Edits to a minibinder for a bacterial phosphoribosyltransferase domain

The target was a bacterial phosphoribosyltransferase domain-containing protein, possibly just one domain of it. Its site combined helical surface, a short strand and several loops, including the C-terminal tail. All structures and binding outcomes here came from a prediction model, and none was measured experimentally.

Target sequence: MAKTFDEVMERFRSIAFEDEFDMIVAIANGGIVPAGIINQRLQKEIHLLKINLRDEYQHPKYDQPKLLAPIDFDFRDKRILLVDDRIKTGSTIKLAKELMQEARMIKTFAVNGNADYALFDEACFKFPWIV

Starting binder, 94 residues: DNDKRIYAYLFQFKKDGKELYILVLIFKDGDDYELVIYVFYGGKLKEFYEDFADNFEELKEKLKKYFEEIAKKYGVEELYEALELILEELEKNR

Structure prediction before any mutation:
């Protein structure tokens, strides 16, 4: 099943943000496009958190997320919107919150999934920006 | 780090009764830039550009190049105003 970009944009426009944020943190790479779009409304710095569920030395039997590069931004005492495209099990989000536990507040955003702000929460579908 | 920035711009136009969206992502890392552009027309991804620049002048040249191509292909002359807004912000923050 696929969503058109027009459908997704309608949902982006309809979000009512009830929190204030100091920065947007995108989970690379899936969170980058959503972060860029939502930032048209929020106008905050966008930073990357490089977490991946796989690498060669963790091989397929390790299904746990891993930080792939040091965090290169100051998250201490910041109000953060943490953005990913899909949030299913929440394991990536859990790690991100542990790594940034000194943040003042972390709220989550998903294009599809269980998050504080979500455009959809339904069966998996192909995002219109997938090349 | 002061040398790492991500810029995102989304422009919306209407052409022939359909939505035209242009999403521009610029990843700055010191003096290096990565430029990514998505063009959605009628709700579907129609163009995808990815390029690199080793300095700000090269980034500007590539932005102008891609914006000219898109403006010609879709007949959207307003895109040149969008280009100037991007260039002004990038110059201010370079």
């Amino acid at each position: 099943m696929a969503k058109t970009f027009d459908e997704v944009m309608e949902r982006f426009r309809s979000i009512a943000f009830e929190d204030e944020f100091d920065m947007i943190v995108a989970i690379a790479n899936g969170g980058i496009v959503p972060a860029g779009i939502i930032n048209q409304r929020l106008q905050k710095e966008i930073h990357l958190l490089k977490i991946n569920l796989r690498d060669e030395y963790q091989h397929p039997k390790y299904d746990q997320p891993k930080l792939l590069a040091p965090i290169d931004f100051d998250f201490r005492d910041k109000r953060i919107l943490l953005v990913d495209d899909r949030i299913k099990t929440g394991s990536t989000i859990k790690l991100a919150k542990e790594l940034m536990q000194e943040a003042r507040m972390i709220k989550t955003f998903a294009v599809n999934g269980n998050a504080d702000y979500a455009l959809f929460d339904e069966a998996c579908f192909k995002f219109p920006w997938i090349v | 780090d002061n040398d790492k920035r991500i810029y995102a711009y989304l422009f919306q136009f209407k052409k022939d009764g359909k939505e035209l969206y242009i999403l521009v992502l610029i990843f700055k890392d010191g003096d290096d830039y990565e430029l990514v552009i998505y063009v959605f027309y009628g709700g579907k991804l129609k163009e995808f550009y990815e390029d690199f620049a080793d300095n700000f002048e090269e980034l500007k040249e590539k932005l102008k190049k891609y914006f000219e191509e898109i403006a010609k292909k879709y007949g959207v002359e307003e895109l040149y105003e969008a280009l100037e807004l991007i260039l002004e912000e990038l110059e201010k923050n370079r």

The binder faced the site with four strands and nearby loops. Each design edited the parent, meaning the best binder up to that point.

A8→T + L10→T + F40→V + G42→K was strongly disfavored by the calculation. In strand 1, A8 had sat against target G36 and L10 against target M9 and Q40. F40, in strand 3, had covered target F5, P128 and W129, while loop residue G42 only grazed target D6. The model could no longer place the binder reliably. Shrinking L10 and F40 plausibly cost hydrophobic surface, but no edit was isolated.

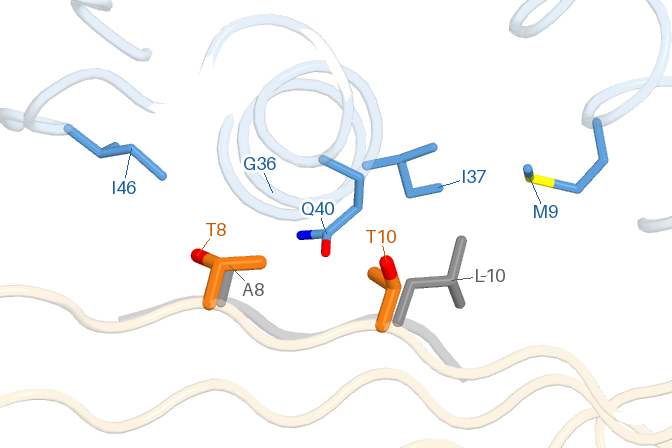
A8→T and L10→T laid onto the parent's pose near target M9, G36 and Q40, with old side chains gray, new ones orange and target residues blue. Dashes in these pictures mark polar contacts in a single prediction; only those that persist from model to model count as bonds in the text.

Y9→W left the prediction about level. Both rings only brushed target Q40, suggesting that this strand 1 side chain pointed largely away from the interface.

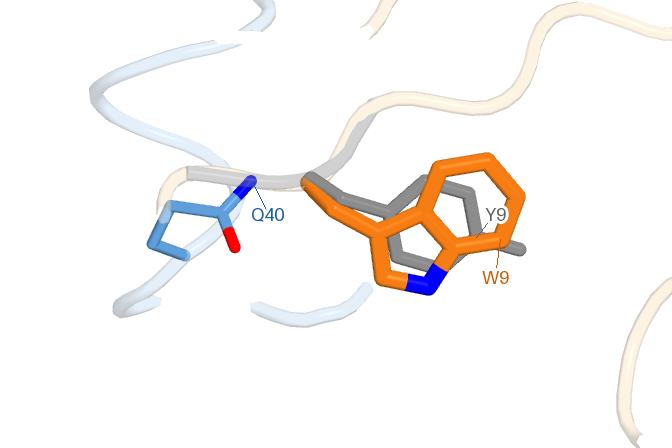
Y9→W beside target Q40.

Y9→L + L10→W + E19→N + L45→W came out far behind in the prediction, without a dependable pose. E19, in strand 2, had rested against target D6, and L45, in strand 4, against target W129 and V131. Tryptophan may have been too bulky for either leucine's space, though the combined edits left that open.

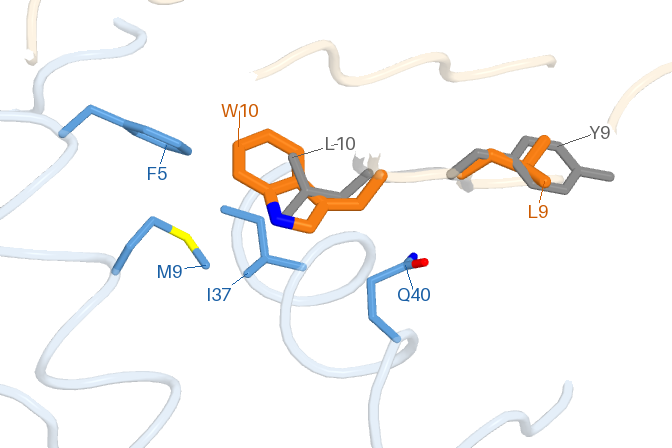
L10→W and Y9→L overlaid on the parent's pose near target F5, M9, I37 and Q40.

F48→M alone was expected to hurt badly. The strand 4 phenylalanine had lain against V131, the target's last residue, and with methionine the placement became uncertain. A rigid ring may have supported this edge, or the binder's own fold, better than a flexible chain.

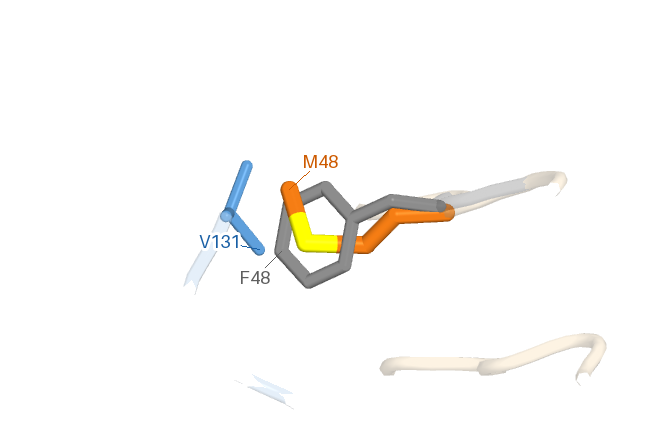
F48→M superimposed on the parent's pose beside target V131.

Q12→H was favored by the calculation and became the parent. Glutamine in strand 1 had hydrogen-bonded to target R13, whereas histidine kept no consistent contact. The contacts did not explain the gain, but that hydrogen bond appeared dispensable.

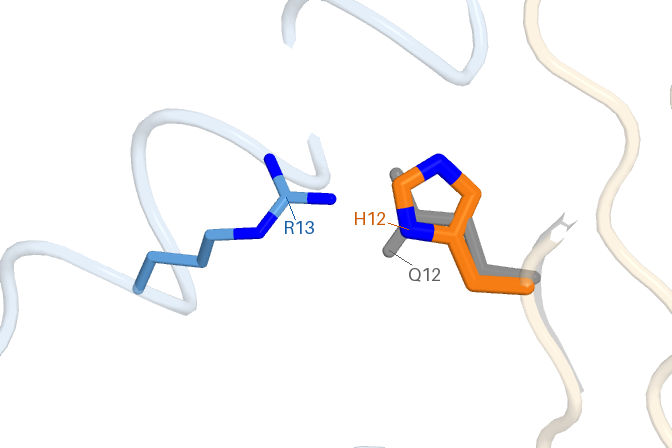
Q12→H near target R13.

L23→I fell far behind in the prediction. The strand 2 leucine had rested on target V33, while isoleucine met target F5 and I37 instead. Binder L10 also lost its contact with target M9 and its backbone hydrogen bond to target Q40, and binder L45 lost target V131. Moving the branch closer to the backbone probably changed how the whole sheet seated, even with size and hydrophobicity preserved.

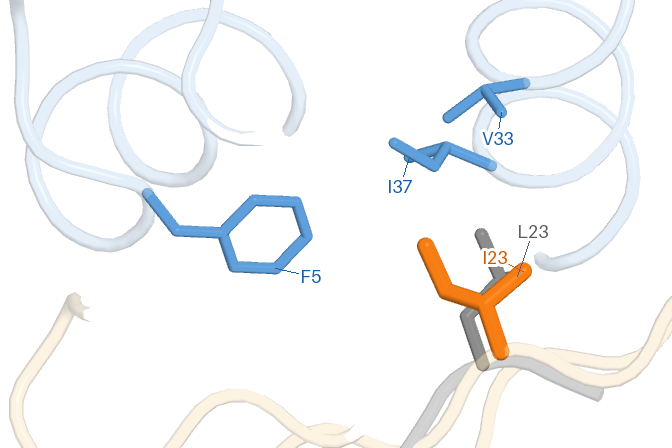
L23→I among target F5, V33 and I37.

D3→S + R5→K + I6→V + E19→N came out ahead in the prediction, and all four edits were carried forward. Positions 3, in the opening loop, and 5, in strand 1, had lacked stable contacts. Now S3 touched target D72 and F73, and K5 lay against target H47. V6 kept isoleucine's contacts with target I46 and L48 and added a backbone-to-backbone hydrogen bond with that I46. N19 stayed against target D6 and hydrogen-bonded to it.

Elsewhere, binder K4 gained a backbone hydrogen bond to target D72, although binder D1 approached the like-charged target E45. Removing acids near target aspartates and pairing the strands more closely could both have helped, but no single edit could be credited.

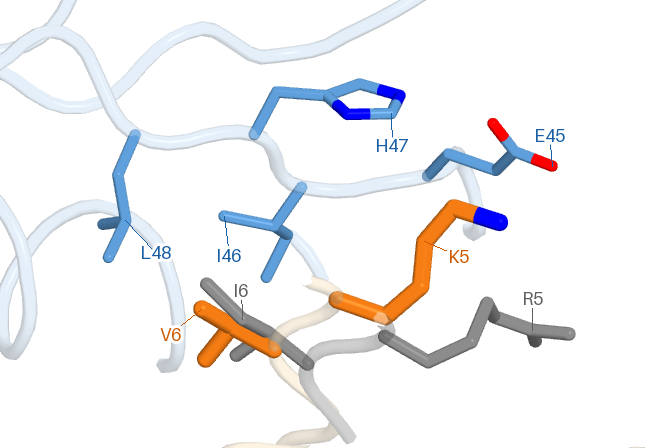
I6→V and R5→K along target E45, I46, H47 and L48.

The calculation heavily disfavored S3→L + A8→E + Y9→E + Y21→I and found no trustworthy pose. Y21, in strand 2, had contacted target F5 and M9 and hydrogen-bonded to target R13. Isoleucine lacked both its ring and its hydroxyl, and glutamate at position 8 put a charge where a methyl had met target G36. Either could have contributed.

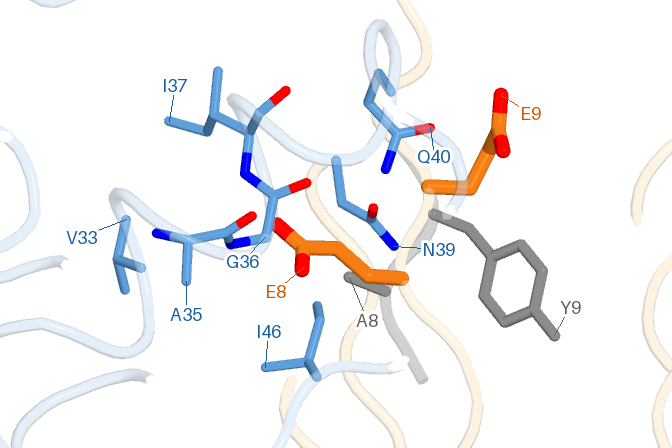
A8→E and Y9→E laid onto the parent's pose near target G36, I37, N39 and Q40.

V6→K + A8→L + L10→A + F27→V was also expected to hurt greatly, leaving the binder's position unresolved. F27, in strand 2, had touched target I32. The edits trimmed that ring and L10, added bulk opposite target G36, and put a charge by target I46 and L48, so several causes were plausible.

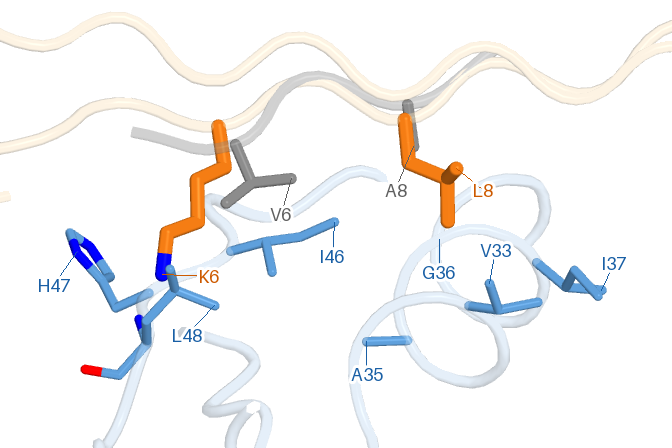
V6→K and A8→L overlaid on the parent's pose near target G36, I46 and L48.

H12→Q + L23→V + G43→R + L45→M finished well behind in the prediction, with no reliable docking. It undid the favored histidine and again put a beta-branched residue at position 23. It also replaced loop residue G43, whose backbone had hydrogen-bonded to that of target F5, perhaps in a geometry easiest for glycine. Methionine's effect by the target's tail could not be separated from these.

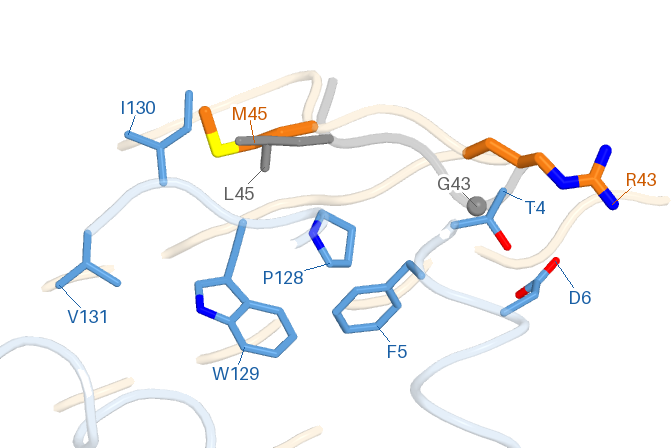
G43→R and L45→M near target F5, D6, W129 and V131.

K4→W + Y9→H + F27→V + L45→F was neither favored nor disfavored overall. Loop residue K4 had sat near the like-charged target K50. Tryptophan contacted target L48, K50 and A69, kept the backbone bond to target D72 and added one to target L48. H9 still just skimmed target Q40, and F45 added target I130 to leucine's contacts. V27 gave up target I32, while binder L25 settled against that residue and target V33. Binder F48 lost target V131. Gains and losses may have cancelled, and the parent stayed.

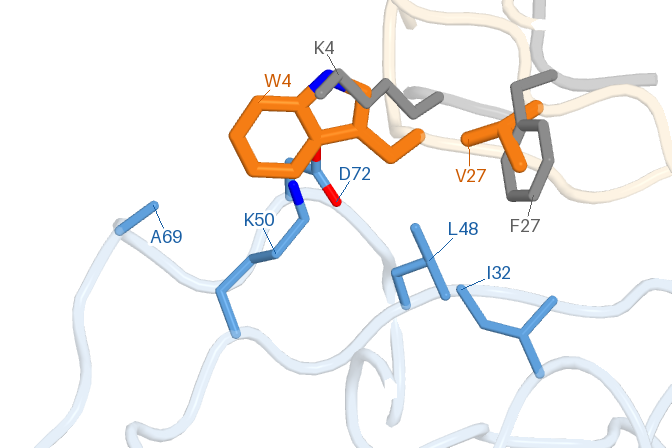
K4→W and F27→V near target I32, L48, K50, A69 and D72.

K5→L + A8→R + Y9→R + F27→E was sharply disfavored by the calculation, which could not settle on a pose. K5 had lain against target H47. Long arginine opposite target G36 and charged glutamate beside hydrophobic target I32 both looked like poor matches, though neither was tested alone.

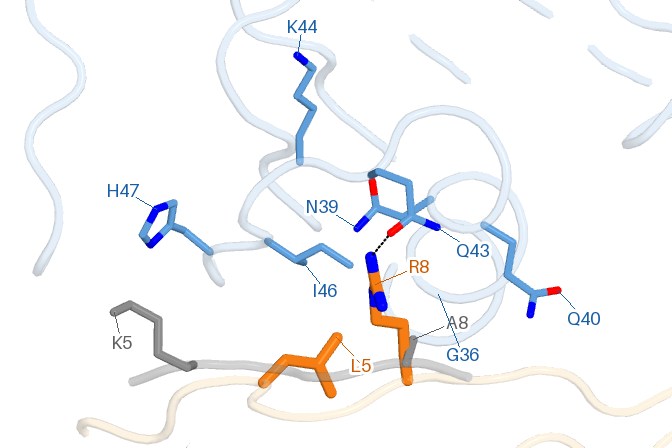
A8→R and K5→L near target G36, Q40 and H47.

F48→Y made no appreciable difference to the prediction and was not kept. Tyrosine held the contact with target V131. Together with the methionine result, this suggested that the ring mattered and a hydroxyl was tolerated.

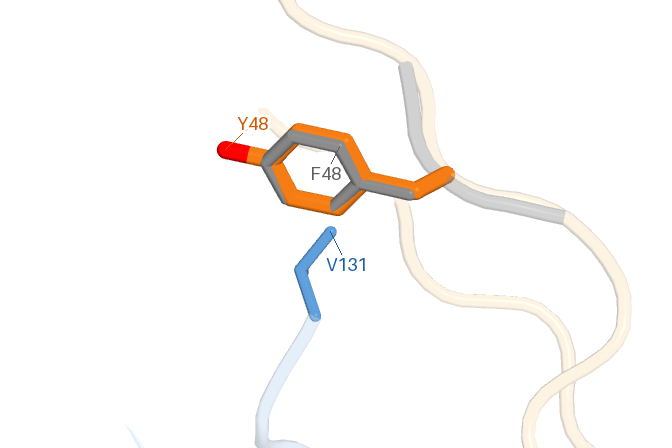
F48→Y beside target V131.

With K4→T, the prediction again stayed about even. Threonine only lightly touched target I46, L48 and D72, giving up the backbone bond to the last. The like-charge pairings with target K50 and E45 disappeared too, so the effects may have offset each other. The parent kept K4.

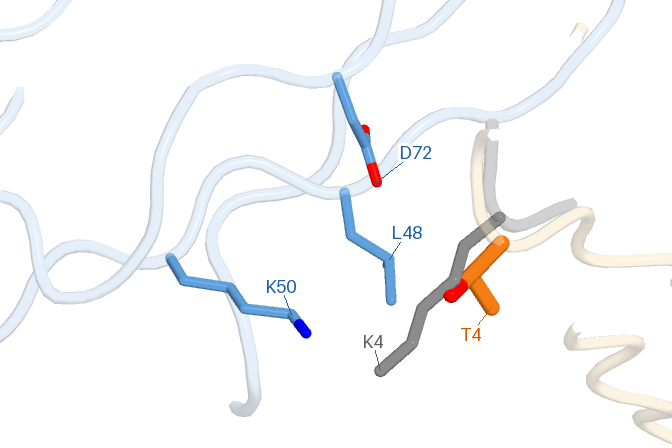
K4→T near target L48, K50 and D72.

K5→Q + A8→V + L25→E + F40→Y came out far behind, with no credible predicted pose. L25, in strand 2, had been at the fringe of target I32 and V33, an unpromising place for a charge. Valine may also have crowded target G36, and tyrosine brought a hydroxyl toward the hydrophobic target F5, P128 and W129.

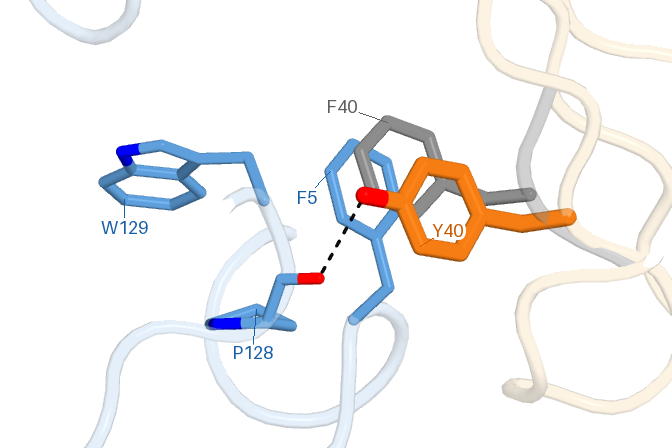
F40→Y among target F5, P128 and W129.

L10→Q + L23→I + F27→G + F40→E was expected to hurt severely, and the binder's placement was again uncertain. It repeated the isoleucine disfavored earlier and took hydrophobic side chains away from target M9, I32 and W129, probably stripping much of the interface.

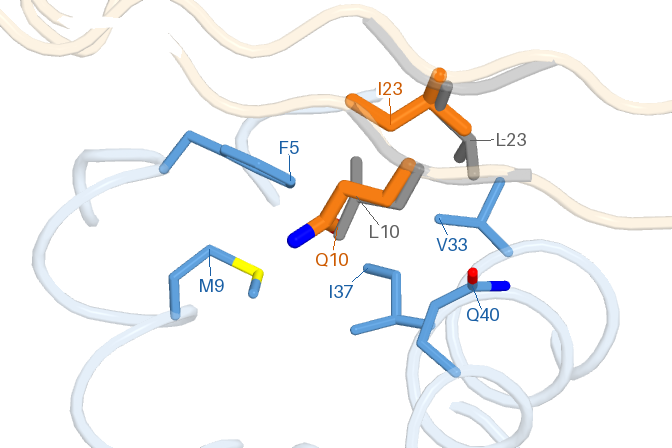
L10→Q and L23→I superimposed on the parent's pose near target F5, M9, V33, I37 and Q40.

The best design overall carried D3→S + R5→K + I6→V + Q12→H + E19→N. It came out ahead of the start in the prediction, with a confidently modelled interface.

Final binder: DNSKKVYAYLFHFKKDGKNLYILVLIFKDGDDYELVIYVFYGGKLKEFYEDFADNFEELKEKLKKYFEEIAKKYGVEELYEALELILEELEKNR

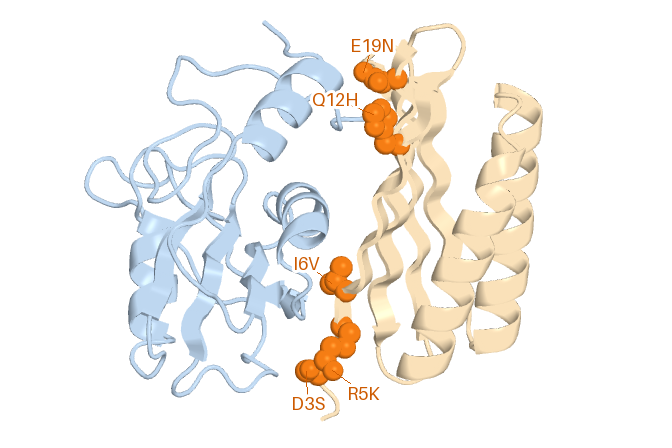
The whole final complex, with the target pale blue, the binder pale orange and side chains that differ from the start as orange spheres.

For this target, the predictions favored a hydrophobic sheet face. Binder L10, Y21 and L23 covered the helical patch around target F5, M9 and V33, while binder Y38, F40, L45 and F48 met the target's tail from P128 to V131. The clearest preferences, from single edits, were leucine over isoleucine at binder position 23, an aromatic ring at 48, and histidine over glutamine at 12.

Around that face, the favored binder used backbone hydrogen bonds from V6 to target I46, from A8 and L10 to target Q40, and from G43 to target F5. It also had neutral S3 and N19 beside target aspartates, although those arrived in a group. Binder positions 4 and 9 tolerated some variety, and 27 and 45 tolerated substitution in one combination. The predictions argued against enlarging binder A8, replacing L10 or F40, or adding charge to the hydrophobic face, though these warnings rested on combined edits.